Target, a 2'-5' RNA ligase from Actinomycetes (possibly a single domain of it): MLQSVEALLDPVLDASVREEWARLLEAGLPSQARHTGSSNAPHVTLAVAERIGADVDARLAGAVPADLPALRLGGVLVFPGRSGRCVLARSVVVSAGLLDLHARLLDVVGDEPGVVAHVRPDAWTPHVTLAHRLDVGLLPAALAALDDVGREREGRVGGVRRWDPEAQETWLL

Starting minibinder: RRRSSRVGFELVELVRRVFRPGPVEVVVEVYLITRDDGRESYLVLVYIYTPFGLYVFVAQIRR

Computed backbone of the complex, before any changes:
């Protein structure tokens, strides 16, 4: 399956997103909280490819800056899906630091097979997913369950990890 | 709506317009949101249906 590189949130932002996941779940709505694996965490997807080899993983670790950038969550995004359903997410403010982090990691991954087009720097819309497969008719209920649709939340990138779904493994870079 | 309940939401305005050629349909819904601590706000959703997809804009206005 697809391999990914993901920015994790600092503990305060992580807790705030998990609170929103919980509010959706308590309202009987789709939520990322429904996933029970220990790797389930709020994150921003930085790169996705069909394959990321071990030599590229070593180079990824070296490309992660010692000073991780600020991370600001913004308002709600809705991405269209199939059959009248959508993805609900928090937007991420596109700062120079975040763009630099993203570009560094994608430069390393860029020659790997099947790099996904929408994660490229000129096409990337950073976000933190709250729910998949949400019926559009339930959007008002979902937005009402969240803590302030337009509330900006500030913190930092808390780490950068690899996700290997074939091995079911995740590790910090 | 009671202050001690969970988050309440109530549709208070619905507007629908169809624009031609296209067609483009615009639906505006306004909800009154009431929270456990008595805070109230308006949640405004604007749905824009086009032949190419659905666009949703959201705003929240505190009272």
């Amino acid at each position: 399956m697809l391999q990914s590189v993901e920015a994790l949130l600092d503990p305060v932002l992580d807790a705030s997103v998990r609170e929103e996941w919980a509010r959706l779940l308590e309202a009987g709505l789709p939520s990322q909280a429904r996933h029970t694996g220990s790797s389930n965490a709020p994150h921003v997807t930085l790169a996705v490819a069909e394959r990321i080899g071990a030599d590229v993983d070593a180079r990824l670790a070296g490309a992660v800056p010692a000073d991780l950038p600020a991370l600001r969550l913004g308002g709600v995004l809705v991405f269209p899906g199939r059959s009248g359903r959508c993805v609900l997410a928090r937007s991420v403010v596109v700062s120079a630091g975040l763009l630099d982090l993203h570009a560094r990691l994608l430069d390393v991954v860029g020659d790997e097979p099947g790099v996904v087009a929408h994660v490229r720097p000129d096409a990337w819309t950073p976000h933190v997913t709250l729910a998949h497969r949400l019926d559009v008719g339930l959007l008002p209920a979902a937005l009402a369950a969240l803590d302030d649709v337009g509330r900006e939340r500030e913190g930092r990138v808390g780490g950068v990890r690899r996700w290997d779904p074939e091995a079911q493994e995740t590790w910090l870079l | 709506r009671r202050r001690s309940s969970r988050v309440g939401f109530e549709l208070v305005e619905l507007v629908r317009r169809v624009f031609r050629p296209g067609p483009v349909e615009v639906v505006v819904e306004v909800y009154l949101i009431t929270r456990d601590d008595g805070r109230e706000s308006y949640l405004v959703l604007v749905y824009i249906y086009t032949p190419f997809g659905l666009y949703v804009f959201v705003a929240q206005i505190r009272r």

The target site spans helix residues Glu26, Ala27, Val136, Leu139, Pro140, Ala141, Leu143, Ala144 and Ala145, strand residues Val76, Val78 and Pro80, and loop residues Asp147, Asp148 and Val149. All structures and binding effects here are model predictions, so experiments might show otherwise. Each round edits the baseline, the best binder so far.

Binder Val56 sits on strand 5, with no reliably placed contacts. Does the binder attach better after Val56Phe?

Yes, it is predicted to attach far better, and this becomes the baseline. Phe56 rests against target Val78, Leu139 and Leu143, probably filling a hydrophobic patch that valine is too short to cover.

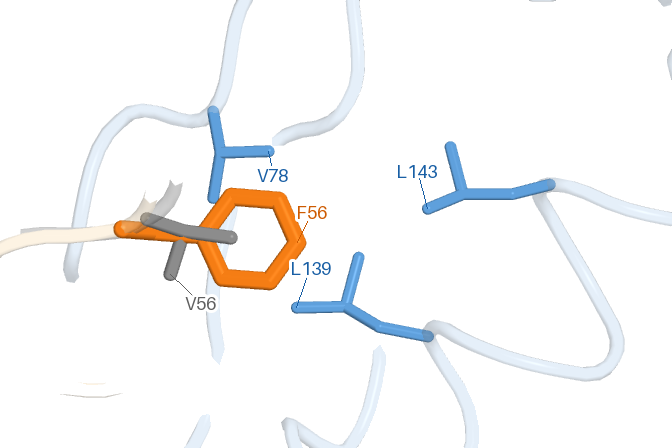
Val56Phe with target Val78, Leu139 and Leu143, the old side chain gray, the new orange and target residues blue. Each close-up shows one of several predicted models, with close polar atoms joined by dashes; a bond that most other predictions lack is treated as absent in the text.

Tyr31 on strand 3 touches target Pro140, and Leu54 on strand 5 touches target Val136. Would you expect Tyr31Arg + Leu54Ala to destabilise the complex?

Yes, the modelled complex is greatly destabilised, and the baseline stays. No dependable binding position emerges. Charge beside proline, lost hydrophobic bulk or both could be responsible.

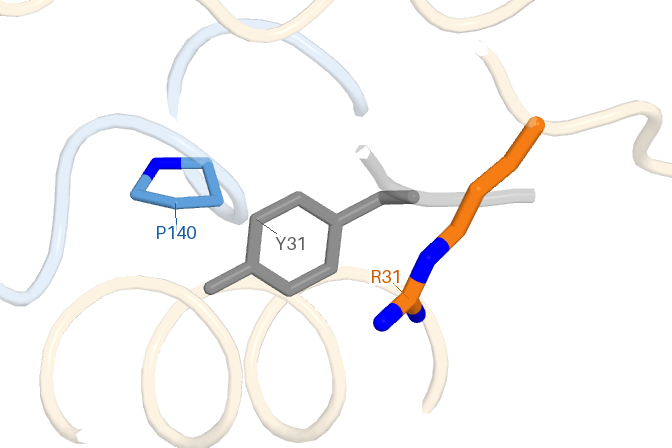
Tyr31Arg, overlaid on the earlier pose, with target Pro140.

Loop residue Val7 meets target Arg23, Glu26 and Ala145. How does Val7Leu affect the bound state?

The computed bound state is stabilised, so the edit carries forward. Leucine keeps those neighbours and adds target Ala27, plausibly through its longer reach. Binder Arg2 gains target Ala141 and binder Gln60 gains target Val149, while binder Arg6 loses its packing against target Glu26.

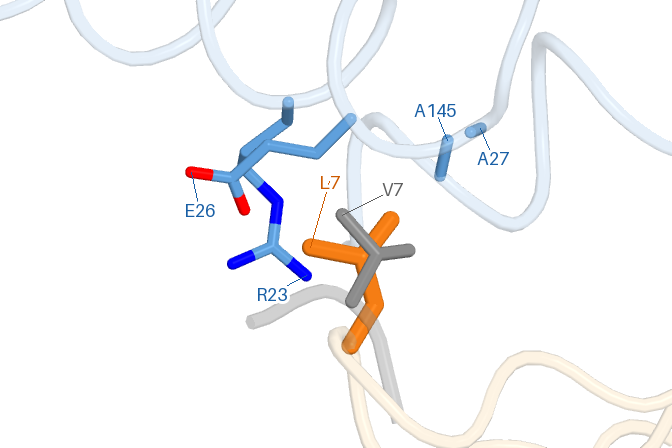
Val7Leu with target Arg23, Glu26, Ala27 and Ala145.

Leu45 on strand 4 lies against target Pro140. Would dropping Leu45Lys mean missing a better binder?

No, drop it; predicted binding declines sharply. The binder's placement becomes uncertain, likely because burying a charge against nonpolar proline is costly.

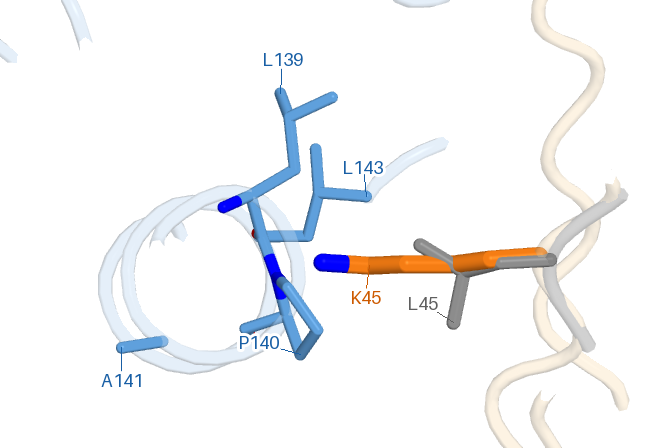
Leu45Lys, overlaid on the earlier pose, with target Leu139, Pro140, Ala141 and Leu143.

Arg39 on strand 4 forms a salt bridge with target Asp147. Does Arg39Thr improve attachment?

No, predicted attachment is far poorer, and the baseline holds. The variant has no clear docking position. Short, neutral threonine presumably cannot replace the charge pair.

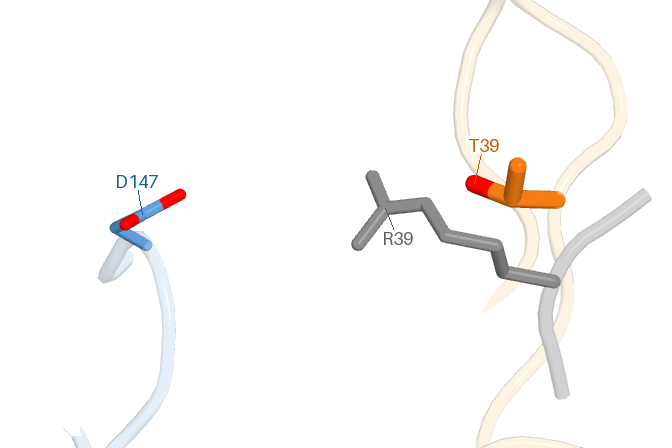
Arg39Thr with target Asp147.

Arg35 on strand 3, near target Arg23, salt-bridges target Asp147 and hydrogen-bonds to the target backbone at Ala144 and Asp147. Leu43 on strand 4 touches target Pro140 and Leu143. Should Arg35Glu + Leu43Lys destabilise the complex?

Yes, severely in the prediction, so both edits are discarded. No trustworthy pose remains. Glutamate may repel the aspartate and lysine may disrupt nonpolar packing, but their effects cannot be separated.

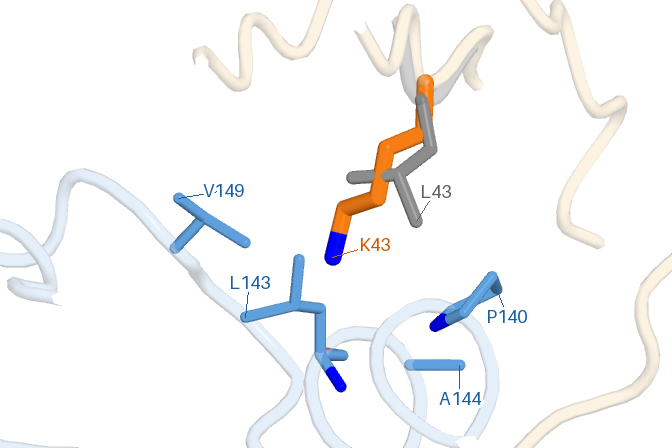
Leu43Lys, overlaid on the earlier pose, with target Pro140, Leu143, Ala144 and Val149.

Arg35 still holds target Ala144 and Asp147, and Phe56 now touches target Val78 and Leu139. What does Arg35Lys + Phe56Met do to the bound state?

It is strongly destabilised in the model, and the baseline stands. Lys35 bonds to the target backbone at Ala144 and Leu146 but lacks the salt bridge, and Met56 keeps only target Leu139. Binder Arg2 and Leu7 also lose contacts. Conserving charge and hydrophobicity is apparently not enough.

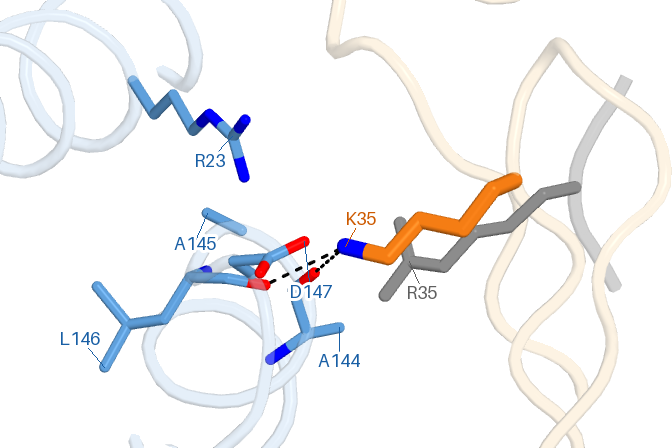
Arg35Lys with target Arg23, Ala144, Ala145, Leu146 and Asp147.

Arg6 on strand 1 grazes target Glu26, while Leu7 meets target Arg23, Glu26, Ala27 and Ala145. Would skipping Arg6Tyr + Leu7Pro forfeit a better binder?

Yes, keep it; predicted binding improves, making this the baseline. Tyr6 lies against target Ala141, while Pro7 only brushes target Glu26 and Ala27. Binder Leu11 gains target Ala144, binder Arg2 leaves target Ala141, and binder Arg35 is no longer near the like-charged target Arg23. New packing and less repulsion may help, though neither edit alone can be credited.

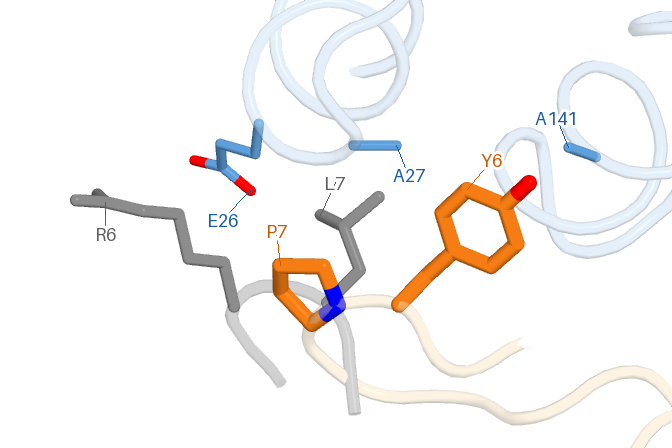
Arg6Tyr + Leu7Pro with target Glu26, Ala27 and Ala141, the old binder overlaid on the new pose.

Leu11 on strand 2 covers target Pro140, Ala141 and Ala144. Gln60 on strand 5 hydrogen-bonds to the target backbone at Asp147 and Val149. Is attachment better after Leu11Ile + Gln60Trp?

No, it is computed to be much weaker, and neither edit stays. Ile11 loses target Ala144, Trp60 trades its hydrogen bonds for packing against target Leu143 and Ala144, and binder Arg35 loses its backbone bond to target Asp147. The new packing seemingly cannot repay these losses.

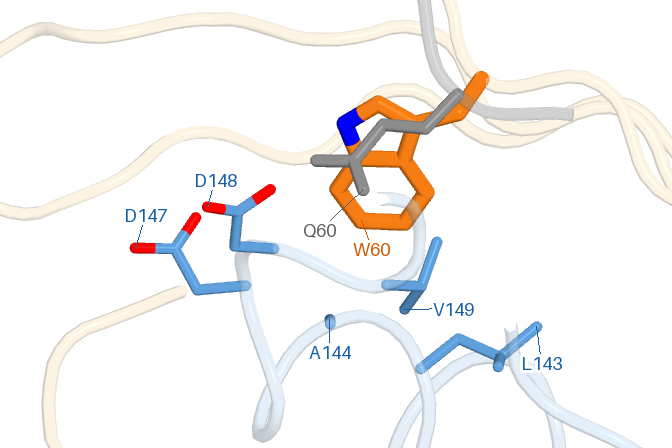
Gln60Trp with target Leu143, Ala144, Asp147, Asp148 and Val149.

Pro7 skims target Glu26 and Ala27, and Leu45 meets target Pro140. Would Pro7Arg + Leu45Val destabilise the complex?

No, predicted stability is about the same, and the baseline is retained. Arg7 touches target Glu26 and Val45 keeps target Pro140, suggesting that a smaller hydrophobe can serve there. Binder Tyr47 gains a backbone bond to target Val136, while packing shifts around binder Leu54 and Phe56.

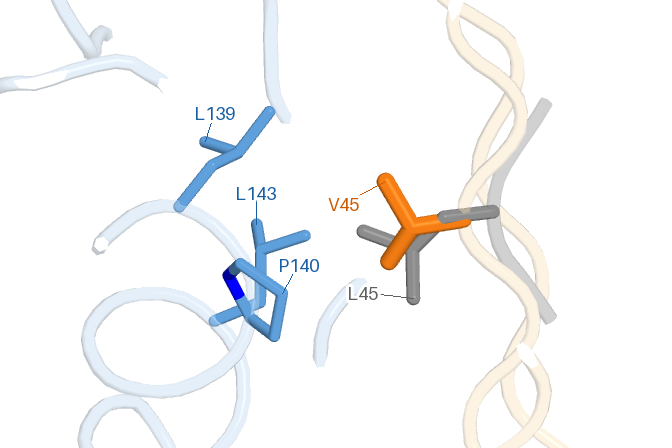
Leu45Val with target Leu139, Pro140 and Leu143.

Tyr31 rests on target Pro140. How would you characterise the impact of Tyr31Gln?

The modelled bound state is greatly destabilised, so the edit is dropped. The binder cannot be placed reliably. Aromatic rings stack well on proline, which glutamine probably cannot imitate.

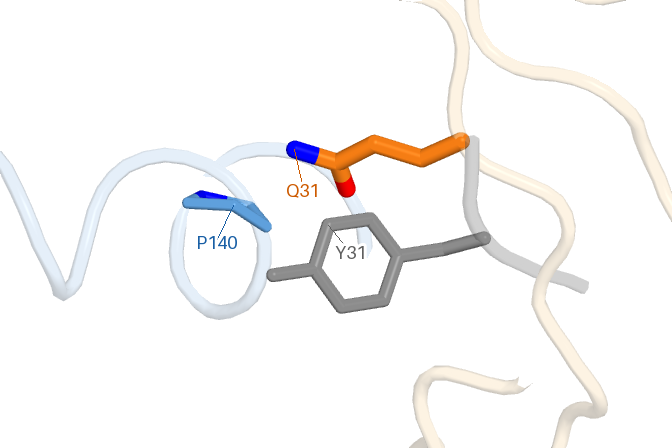
Tyr31Gln with target Pro140.

Ser4 on strand 1 makes no consistent target contact. Would leaving out Ser4Val mean missing a better binder?

No, predicted binding is about the same, so serine stays. Valine finds no lasting partner either, which likely explains the indifference.

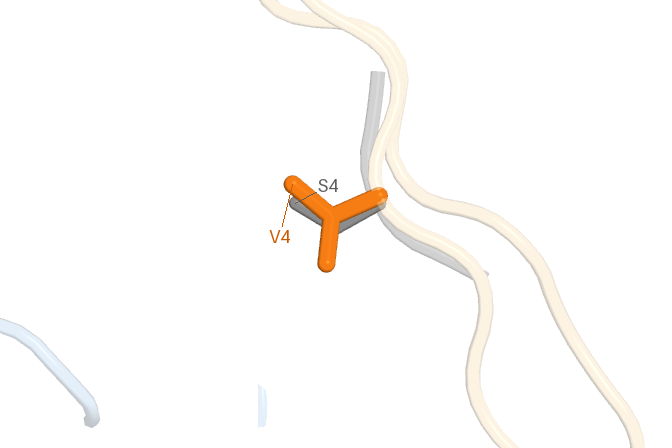
Ser4Val, with no target residue close enough to draw.

Leu43 sits against target Pro140 and Leu143. Does the binder attach better with Leu43Ile?

No, it is expected to attach less well, and leucine remains. Ile43 keeps only target Leu143, perhaps because its earlier branching fits poorly. Binder Leu11 loses target Ala144, and binder Arg35 its backbone bond to target Asp147.

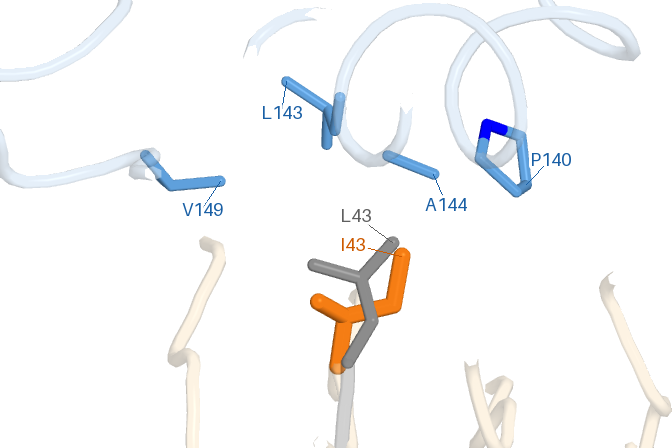
Leu43Ile with target Pro140, Leu143, Ala144 and Val149.

Arg35 bonds to target Ala144 and Asp147, and Leu54 touches target Pro80 and Val136. Would you expect Arg35Lys + Leu54Phe to destabilise the complex?

Yes, the predicted loss is large, and the baseline holds. No convincing arrangement emerges. Lysine may again miss the salt bridge, or phenylalanine may crowd its neighbours; this round cannot say which.

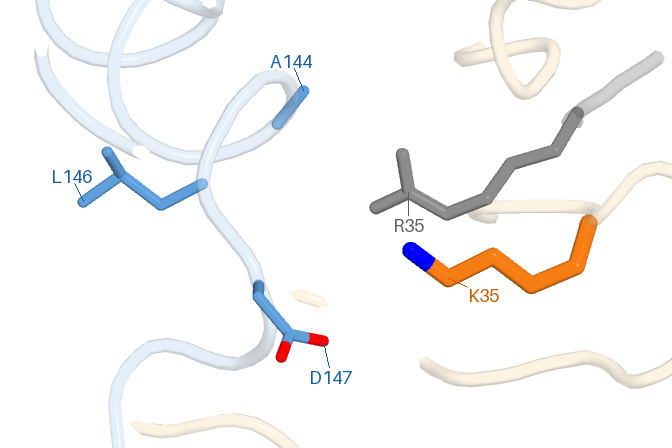
Arg35Lys with target Ala144, Leu146 and Asp147.

Gln60 bonds to the target backbone at Asp147 and Val149. How does the bound state respond to Gln60His?

It is destabilised in the prediction, so glutamine stays. Histidine merely grazes those residues, its ring probably unable to match the amide's bonding geometry. Binder Pro7 settles against target Ala27, but binder Leu11 and Arg35 lose contacts.

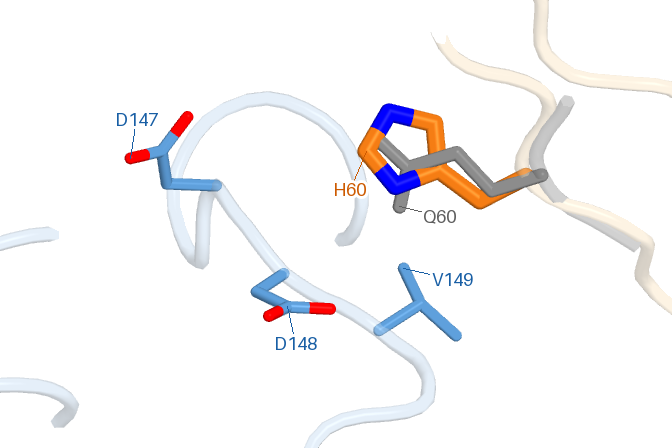
Gln60His with target Asp147, Asp148 and Val149.

Tyr6 touches target Ala141, and Leu54 spans target Pro80 and Val136. Would passing over Tyr6Arg + Leu54Val cost a better binder?

No, drop it; computed binding falls steeply. Arg6 only brushes target Glu26, and Val54 hardly reaches target Pro80. Among other shifts, binder Phe56 exchanges target Leu143 for Pro80. Thinner packing at either edited position could contribute.

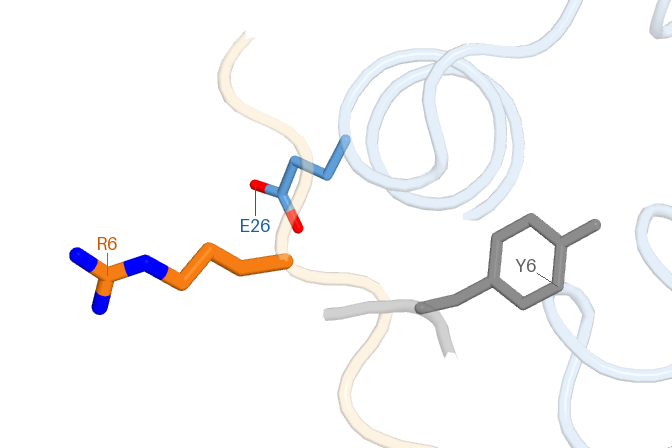
Tyr6Arg with target Glu26, the old binder overlaid on the new pose.

Arg35 pairs with target Asp147 and bonds to the nearby backbone. Is attachment better after Arg35Asp?

No, predicted attachment is weaker, and arginine stays. Asp35 has no stable target contact, and binder Arg39 also loses its salt bridge, consistent with repulsion from the acidic loop. Binder Leu11 and Leu54 lose some packing too.

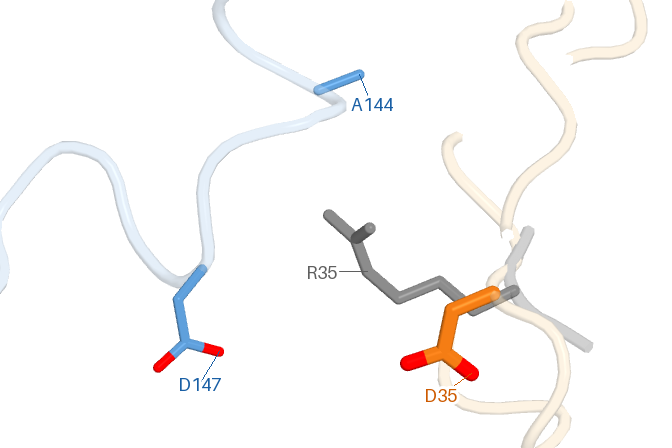
Arg35Asp with target Ala144 and Asp147.

Phe9 on strand 2 covers target Ala144 and Ala145. Should Phe9Leu destabilise the complex?

Yes, the modelled complex is less stable, so the baseline stands. Leucine touches the same alanines, so its own contacts do not explain the result. Elsewhere, binder Pro7 packs closer to target Ala27, and binder Arg35 loses its backbone bond to target Asp147.

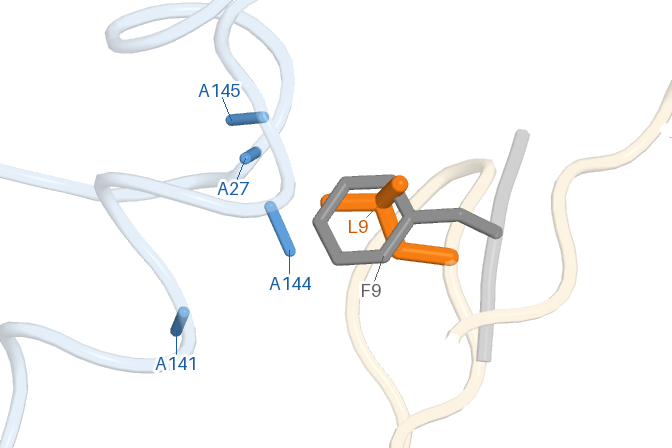
Phe9Leu with target Ala27, Ala141, Ala144 and Ala145.

Tyr6 lies on target Ala141. What is the impact of Tyr6Lys on the bound state?

It is predicted to be destabilised, and tyrosine is kept. Lysine finds no steady partner, suggesting that the ring's packing matters. Binder Leu54 loses target Pro80, while binder Pro7 leans on target Ala27.

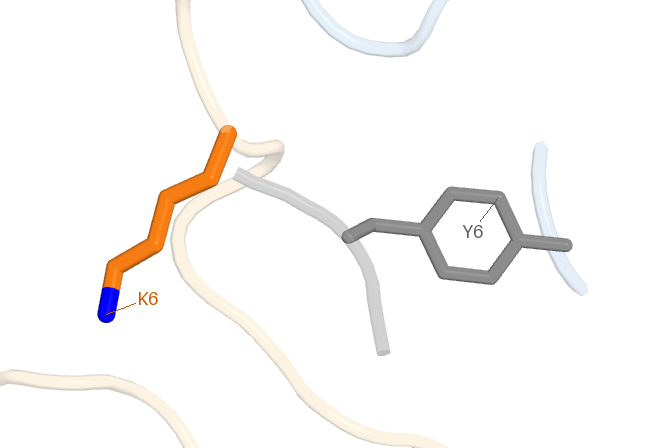
Tyr6Lys, the old binder overlaid on the new pose, with no target residue close enough to draw.

Which design comes out best overall?

It carries Arg6Tyr + Val7Pro + Val56Phe, has a confidently modelled interface, and is predicted to bind far better than the start: RRRSSYPGFELVELVRRVFRPGPVEVVVEVYLITRDDGRESYLVLVYIYTPFGLYFFVAQIRR

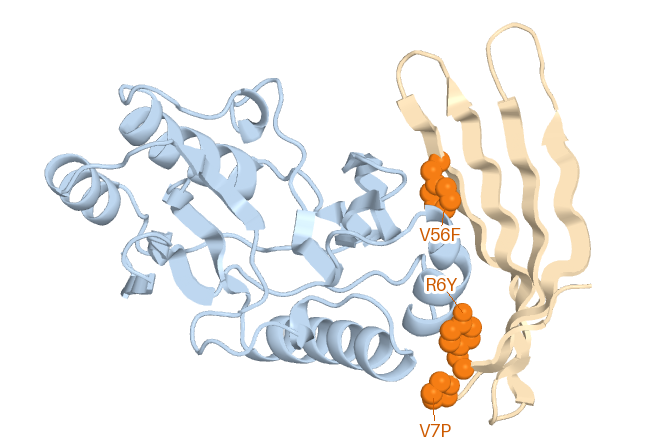
The final complex, target pale blue and binder pale orange, with side chains that differ from the start as orange spheres.

What does this target want from a binder?

The predictions favour a hydrophobic sheet face laid across the target helix from Val136 to Ala145. Binder Phe56 covers target Val78, Leu139 and Leu143, while binder Tyr31, Leu43 and a hydrophobe at position 45 surround target Pro140. Aromatic rings at binder positions 6 and 9 suit the helix's alanines. Leucines at 11 and 54 extend the face, though neither is tested alone.

At the target's acidic loop, the predictions favour binder Arg35 and Arg39 for Asp147, and binder Gln60 for backbone hydrogen bonds. Binder Arg62, never edited, pairs with target Asp148. Binder positions 4 and 7 appear more tolerant. The modelled outcomes argue against charged or nonaromatic polar side chains around target Pro140, acids facing the loop, and assuming that a similar side chain, such as isoleucine for leucine, will fit equally well.